# A review of minibinder variants against an ArsR family regulator

The target was an ArsR family transcriptional regulator from Ligilactobacillus, and the binder was a helical miniprotein of 69 residues.

Target sequence: METINARKYSEQLYGELAKIGKCLSSSRRLELLELLTQCEKTVENLAHETQMSIANTSKHLQVLYGANLVRRRKNGNFVVYSLASKNVATLADSLKTVGEERLAEIKELQADLFQAELTLTKAKALQANKNALFLDVRPQDEYQAGHIQGALNIPIAQLEEHFTVLPNDQVIIVYCRGKMCSYAKVATKLLKKKGYKAYSLDYSYYDWVTDKK

Starting binder sequence: GEAEAERLVKEALRENPYAFLYVMQEILYAMPDKEEGKAFARRIRADPEAREALGPRALRAFRRFLLGE

Predicted starting complex, target first:
Amino acid sequence: METINARKYSEQLYGELAKIGKCLSSSRRLELLELLTQCEKTVENLAHETQMSIANTSKHLQVLYGANLVRRRKNGNFVVYSLASKNVATLADSLKTVGEERLAEIKELQADLFQAELTLTKAKALQANKNALFLDVRPQDEYQAGHIQGALNIPIAQLEEHFTVLPNDQVIIVYCRGKMCSYAKVATKLLKKKGYKAYSLDYSYYDWVTDKK
Amino acid sequence: GEAEAERLVKEALRENPYAFLYVMQEILYAMPDKEEGKAFARRIRADPEAREALGPRALRAFRRFLLGE
């Protein structure tokens, strides 16, 4: 049996884990990981959605790729990125949860926006009983990757042009990517201004399928 | 296939106009050939059962929102 040097083993192990932590120490890379929890995306999509240059986006993605937090593949002329595993998605979600619990600045930023909430339990009951129309305001690629069954997709950028397709005699429940994104609240405010009975679901599709509390 | 897609659309149409819209959207999103998808959608729009069931508001929404017309 070979002797294990306990101190060297620990130093090497935590040294490798620290590489993951360094990848997470960038607001831009956290944003990229969050978007990739929704679906796989091209570099061009990620650049557009983060308002970064393609070059800067690619640089951040290479850092994530080097730590094996994302995967990539070619699709014709485009490079498509995805999360390396479900555990990476769980890590991103746990980081948000810790931030929401422990960082007063996050609580303050969210306080004015997310005051009255529809619970997941109530929303699932409304969906099951067909007592509301669900509106997904995410981009088309995220909707196609998975959405609340029966939800109509009107991406936020197109909502003001197309909101009249929505029934004005039903409750409309609007969702996007949860509390890290204001789009569901922005859409709800627009629809209320136009006379609709609209409410935001402050949960993501990930929260919906995992039944997050 | 296209026959199954047509069946789902007709079933949604008999339920209500908004079921029709979201089923049509899912079908159009799933089609790799956008021109084939638009041709299918125009055939459904021309269908007398669809025109009868949808009414003018839903037909305008179908054209403007799903077909970009």

The site lay in the C-terminal half of the target. Helices supplied Gln140, Tyr143, Gln144, His162 and Val165, while loops supplied Lys130, His147, the stretch from Gly150 to Ile154, Leu166, Pro167 and Gln170. The starting binder met this mix of polar and hydrophobic residues mainly through its second and fifth helices. All the complexes described here were modeled, so both structures and binding outcomes are predictions rather than measurements.

## 1. A30T

The binder's Ala30, in helix 2, only grazed the target's Gln144. Adding A30T was predicted to make binding little different, and the starting design remained the current lead.

Thr30 found no steady partner on the target, and the binder's Tyr22 lost its contact with target Leu152. Position 30 probably lay too near the edge of the interface for an extra hydroxyl and methyl group to contribute.

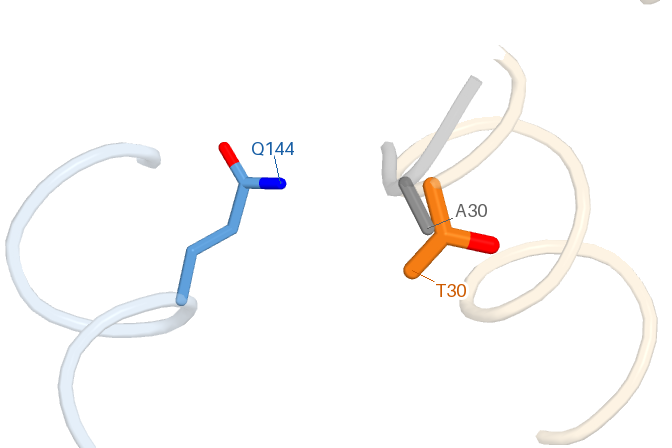
A30T beside target Gln144, with the old side chain in gray, the new one in orange and the target residue in blue. In every panel, a dashed line is a polar contact in that particular model; some don't hold up in repeat predictions, and the text doesn't count them.

## 2. L21V

Leu21, also in binder helix 2, made light contact with the target's Leu152 and Val165. The computed verdict on L21V was essentially unchanged binding, and the mutation was not kept.

Val21 rested against target Leu152, while the binder's Tyr22 lost its contact with that residue. The shorter side chain was still hydrophobic, and the gain and loss around Leu152 may have roughly canceled.

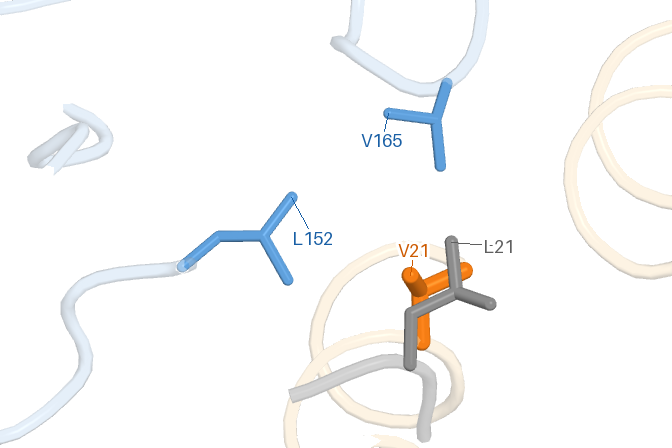
L21V with target Leu152 and Val165.

## 3. Y22Q

The ring of Tyr22, in binder helix 2, lay against Gly150 and Leu152 in a target loop. With Y22Q made, the binder was predicted to bind far better, and this variant became the current lead.

Gln22 kept the contacts with Gly150 and Leu152 and added a hydrogen bond to target Tyr143. The binder's Glu26 also settled against Tyr143. A slimmer, more flexible side chain seems to have suited this spot, since it could lie along the loop while turning its amide toward a polar partner.

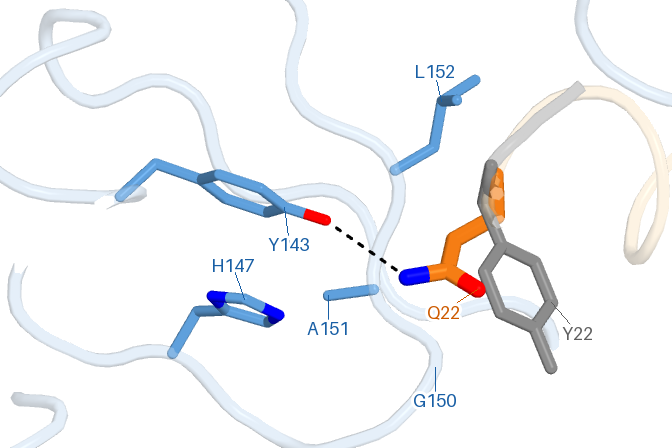
Y22Q with target Tyr143, His147, Gly150, Ala151 and Leu152.

## 4. Q25I

Gln25, in binder helix 2, sat against the target's Asn153 and hydrogen-bonded to its backbone. Taken alone, Q25I was expected to leave the binder far less tightly bound than the current lead, and it was set aside.

The variant could not be placed reliably on the target, so its contacts were unknown. Isoleucine has no side-chain group able to bond to a loop backbone, and it branches close to the helix. The missing hydrogen bond was a likely cause, though poor fit may have added to it.

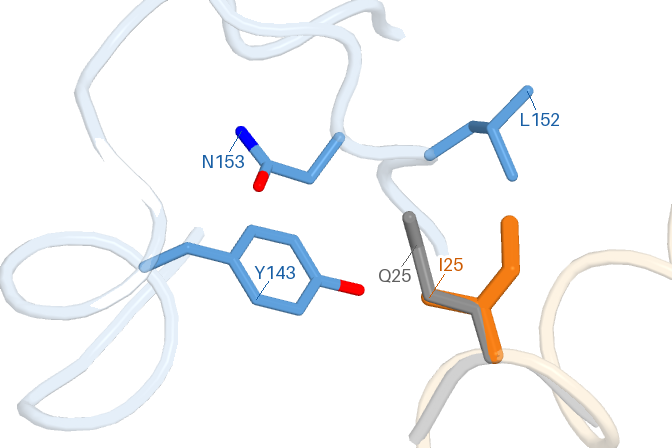
Q25I, overlaid on the earlier design's pose, with target Tyr143, Leu152 and Asn153.

## 5. A50V

Ala50 sat in binder helix 4 and had no lasting contact with the target. Once edited by A50V, the binder was predicted to bind more strongly. The current lead now carried Y22Q+A50V.

Val50 did not engage the target either, and the binder's Glu26 lost its close packing with target Tyr143. The contacts did not explain the gain. A larger hydrophobic side chain might have steadied the binder's own fold, but that was conjecture.

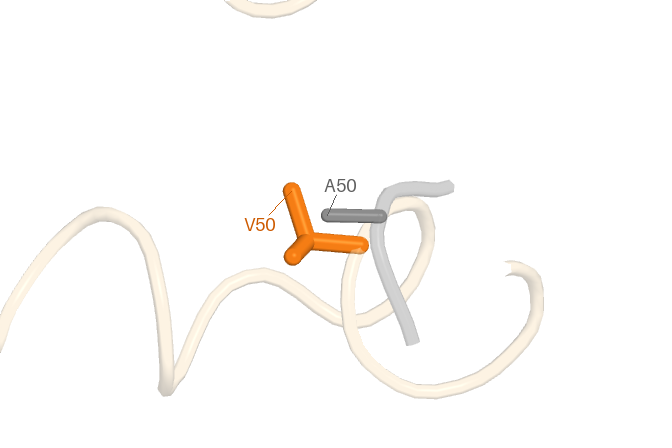
A50V, with no target residue close enough to be drawn.

## 6. Y29F

Tyr29, in binder helix 2, nestled among the target's Gln140, Tyr143, Gln144 and Asn153. It hydrogen-bonded to Asn153 and, through its own backbone, to Gln144. Set against the current lead, Y29F underperformed by a wide margin in the predictions and was dropped.

Phe29 still touched Gln140, Tyr143 and Gln144, but it lost all contact with Asn153 as well as the backbone bond to Gln144. Phenylalanine differs from tyrosine only in lacking the hydroxyl, which suggested that this group anchored the ring in its polar surroundings.

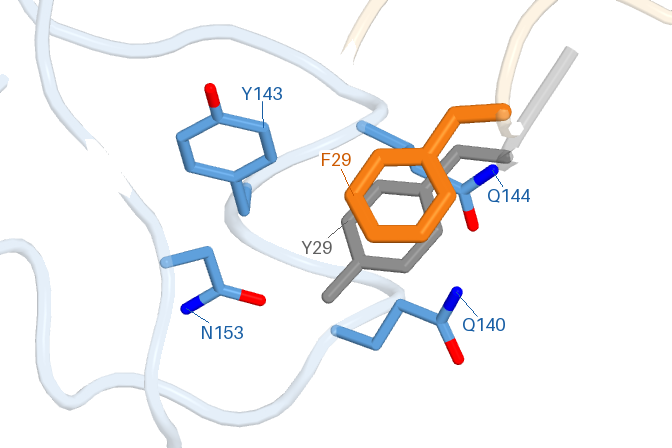
Y29F with target Gln140, Tyr143, Gln144 and Asn153.

## 7. E26A

Glu26, in binder helix 2, formed hydrogen bonds with the target's Tyr143 and His147. Introducing E26A was predicted to make binding much weaker, so the glutamate stayed.

Ala26 made no steady contact with the target. A carboxylate is a good acceptor for a tyrosine hydroxyl or a histidine NH, and alanine has neither its reach nor its polarity. The loss of those bonds probably accounted for the decline.

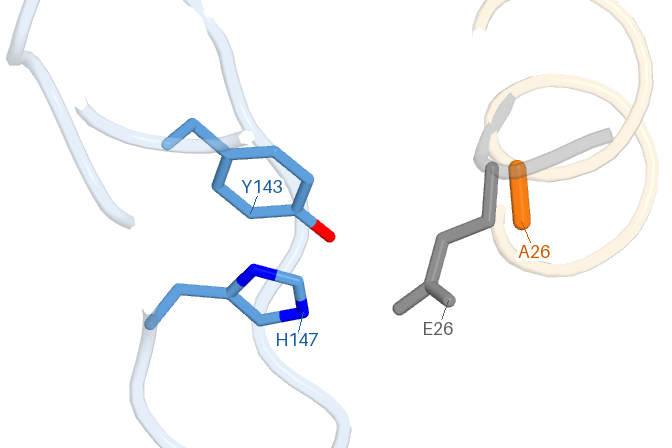
E26A with target Tyr143 and His147.

## 8. A58R

Ala58 lay in binder helix 5 without a regular partner on the target. The predicted verdict on A58R was improved binding, and the current lead became Y22Q+A50V+A58R.

Arg58 likewise formed no stable target contact, although the binder's Gln22 now also touched target Ala151. Any benefit therefore appeared to be indirect, perhaps through altered surface charge or a small shift in how the helices sat. The contacts alone did not establish the cause.

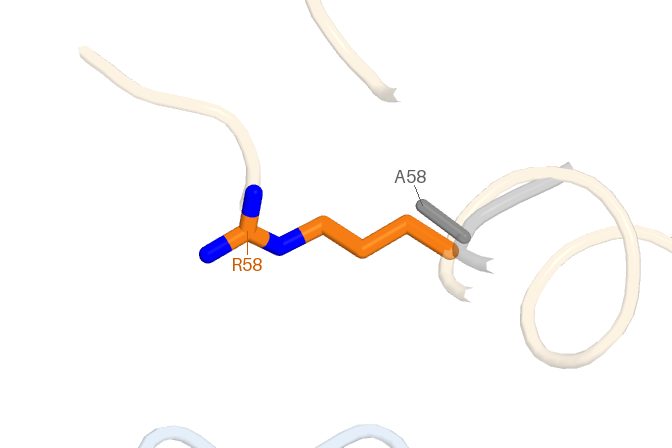
A58R, with no target residue near enough to appear.

## 9. R64K

Arg64, in binder helix 5, brushed the target's His162. With R64K in place, the binder was expected to bind about equally well, and the current lead was unchanged.

Lys64 lay more fully against His162, without any evident benefit. Both side chains are long, flexible and positively charged, which may have made them interchangeable at this lightly engaged position.

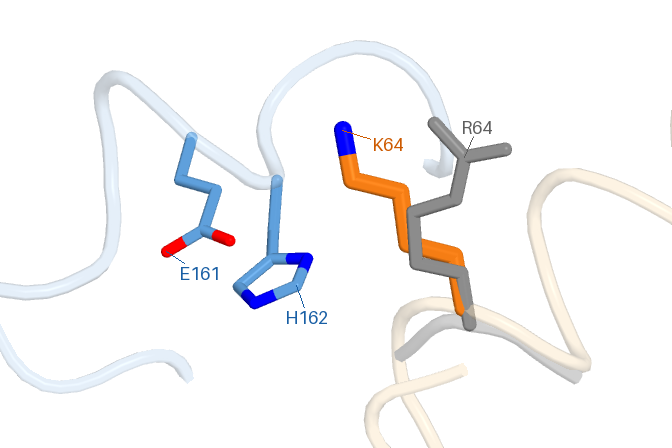
R64K with target Glu161 and His162.

## 10. F62Y

Phe62, in binder helix 5, leaned on the target's Val165 in the current lead. On its own, F62Y gave a variant predicted to bind about as tightly, and it was not carried forward.

Tyr62 kept the contact with Val165. The ring presumably supplied the same hydrophobic surface, while the added hydroxyl found no bonding partner on the target.

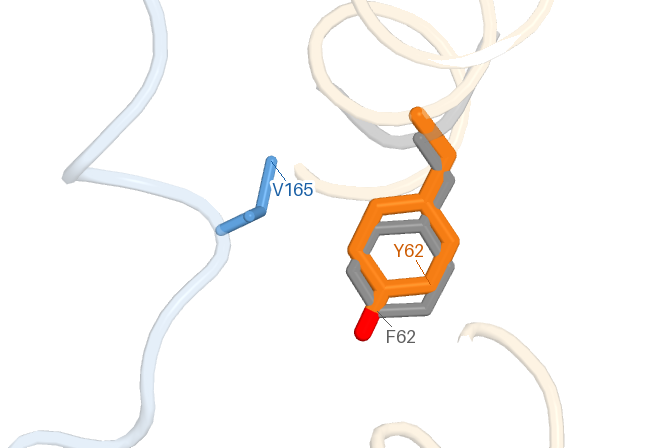
F62Y with target Val165.

## 11. Y29W

The binder's Tyr29 still contacted target Gln140, Tyr143, Gln144 and Asn153, with hydrogen bonds to the last two. When edited by Y29W, the binder was predicted to bind far less strongly, and the current lead stood.

Trp29 touched the same target residues but made neither hydrogen bond. Elsewhere, binder Gln22 lost contact with target Ala151, and binder Phe65 with target Val165. As with phenylalanine, aromatic packing was apparently not enough, and the larger ring may also have nudged the binder out of position.

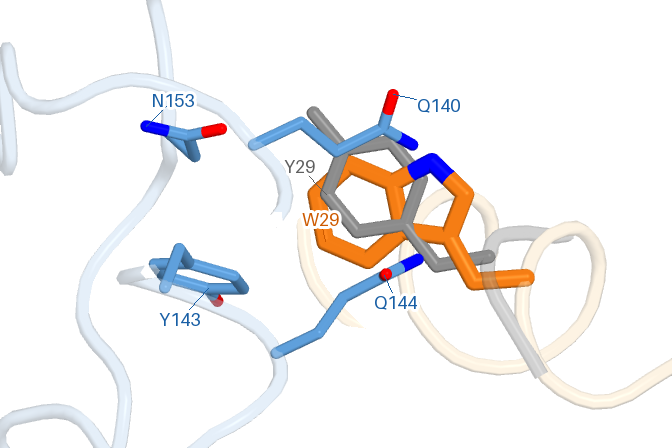
Y29W with target Gln140, Tyr143, Gln144 and Asn153.

## 12. Y29K

Y29K put a flexible, charged chain in place of the binder ring that lay among target Gln140, Tyr143, Gln144 and Asn153. Its computed standing was far below that of the current lead, and it was discarded.

Modeling gave no dependable arrangement of this complex, leaving no contacts to interpret. Lysine offers neither a flat ring nor a rigidly held hydroxyl, so it plausibly failed to reproduce tyrosine's packing or its bond to Asn153.

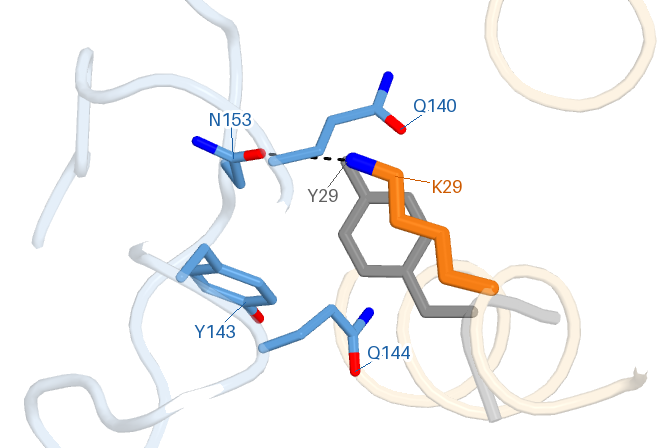
Y29K with target Gln140, Tyr143, Gln144 and Asn153.

## 13. F62W

F62W enlarged the ring of the binder's Phe62, which rested on target Val165. Adding it was expected to make little difference to binding, and phenylalanine was retained.

Trp62 still met Val165, while binder Gln22 lost its contact with target Ala151. Together with F62Y, this suggested that position 62 had room for different aromatic rings. It also implied that the Ala151 contact mattered little by itself.

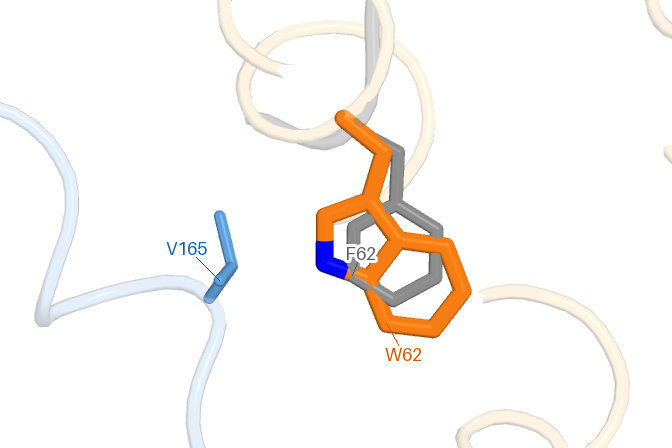
F62W with target Val165.

## 14. Y29Q

Y29Q substituted an amide side chain for the binder's Tyr29, which touched target Gln140 and Tyr143 and hydrogen-bonded to Gln144 and Asn153. The modeled verdict was greatly reduced binding, and the mutation was not adopted.

Gln29 kept contact with Gln140, Tyr143 and Gln144, and even preserved the backbone bond to Gln144. It did not engage Asn153, however, and binder Glu26 lost its hydrogen bond to target Tyr143. None of the replacements at position 29 showed the bond to Asn153, which pointed to a need for a hydroxyl held at the far end of a ring.

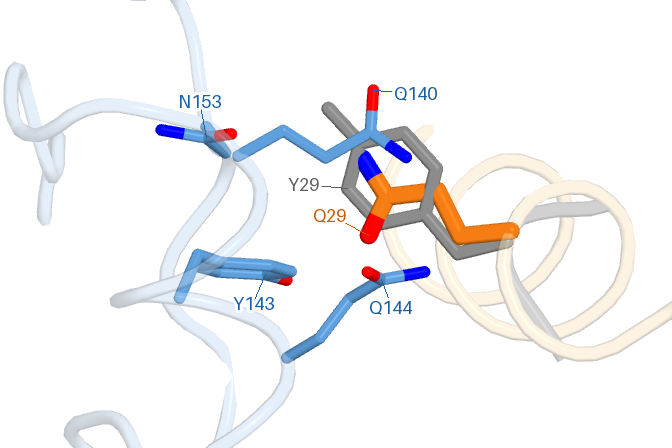
Y29Q with target Gln140, Tyr143, Gln144 and Asn153.

## 15. F65V

Phe65, in binder helix 5, covered a patch formed by the target's Ile154, His162 and Val165. With F65V made, the binder was predicted to bind far worse, so the current lead was kept.

Val65 reached His162 and Val165 but not Ile154. In helix 2, binder Gln22 lost contact with target Ala151 and Leu152, and binder Glu26 lost its hydrogen bond to target Tyr143. Valine was probably too short to fill the patch, and the effect seemed to spread across the interface.

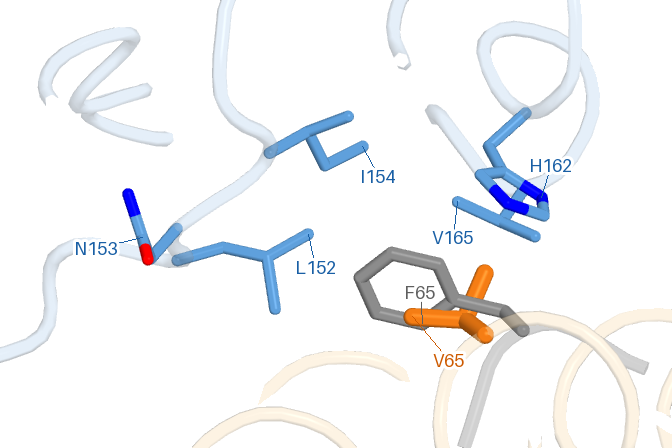
F65V with target Leu152, Asn153, Ile154, His162 and Val165.

## 16. A61Y

Ala61, in binder helix 5, was just within reach of the target's Val165. Taken by itself, A61Y was expected to give much looser binding than the current lead, and it was rejected.

No trustworthy bound orientation emerged for this variant. Since a methyl group already approached the target here, a tyrosine ring may have had too little room and prevented helix 5 from seating.

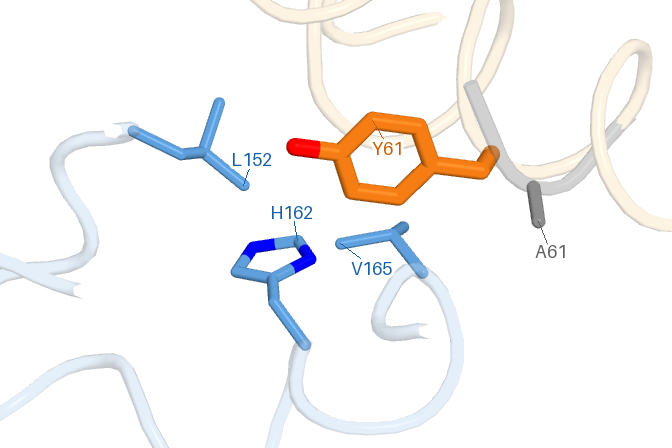
A61Y, overlaid on the earlier design's pose, with target Leu152, His162 and Val165.

## 17. F65S

F65S placed a small polar residue where the binder's Phe65 had lain against target Ile154, His162 and Val165. So edited, the binder was predicted to bind much less strongly, and the mutation was not kept.

The model did not settle on a credible complex. Serine gives up both the size and the hydrophobicity of phenylalanine. Read alongside F65V, the result suggested that this patch needed a large nonpolar side chain.

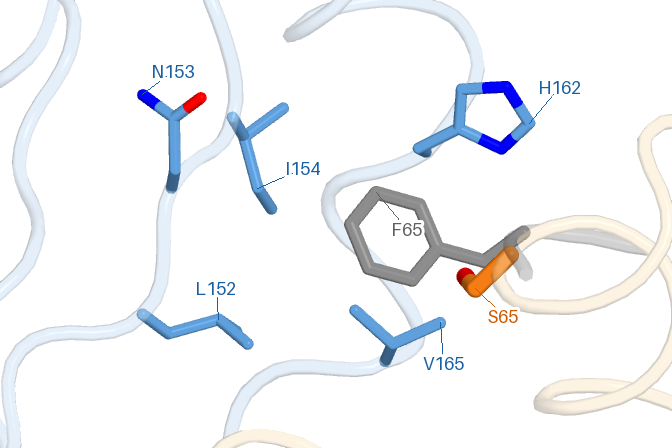
F65S, overlaid on the earlier design's pose, with target Leu152, Asn153, Ile154, His162 and Val165.

## The resulting design

The best design overall was Y22Q+A50V+A58R. It was predicted to bind far better than the start, and its interface was modeled with confidence.

Final binder sequence: GEAEAERLVKEALRENPYAFLQVMQEILYAMPDKEEGKAFARRIRADPEVREALGPRRLRAFRRFLLGE

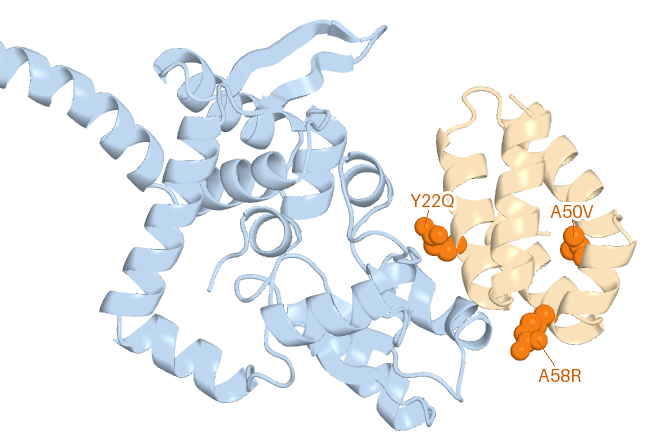
The whole final complex, with the target in pale blue, the binder in pale orange and the side chains changed by Y22Q+A50V+A58R as orange spheres.

## What this target wants from a binder

Along binder helix 2, the predictions favored well-placed hydrogen bonds: Gln22 to target Tyr143, Gln25 to the backbone of target Asn153, Glu26 to target Tyr143 and His147, and Tyr29 to target Asn153 and Gln144. Around these, binder Leu21 met target Leu152 and Val165, and valine served about as well. Binder Glu15 formed a salt bridge with target Lys130, and binder Tyr18 lay against target Leu166 and Pro167, though neither position was varied.

Along binder helix 5, the predictions favored hydrophobic fit around target Ile154, His162 and Val165, with a large ring at position 65 and a small side chain at 61. Position 62 accepted phenylalanine, tyrosine or tryptophan, and position 64 either arginine or lysine. The binder's Val50 and Arg58 were also favored, for reasons the contacts left open.

The changes to avoid, according to the predictions, were removing the polar groups at binder positions 25 and 26, shrinking Phe65, adding a bulky ring at 61, and replacing Tyr29, where even phenylalanine fell far short.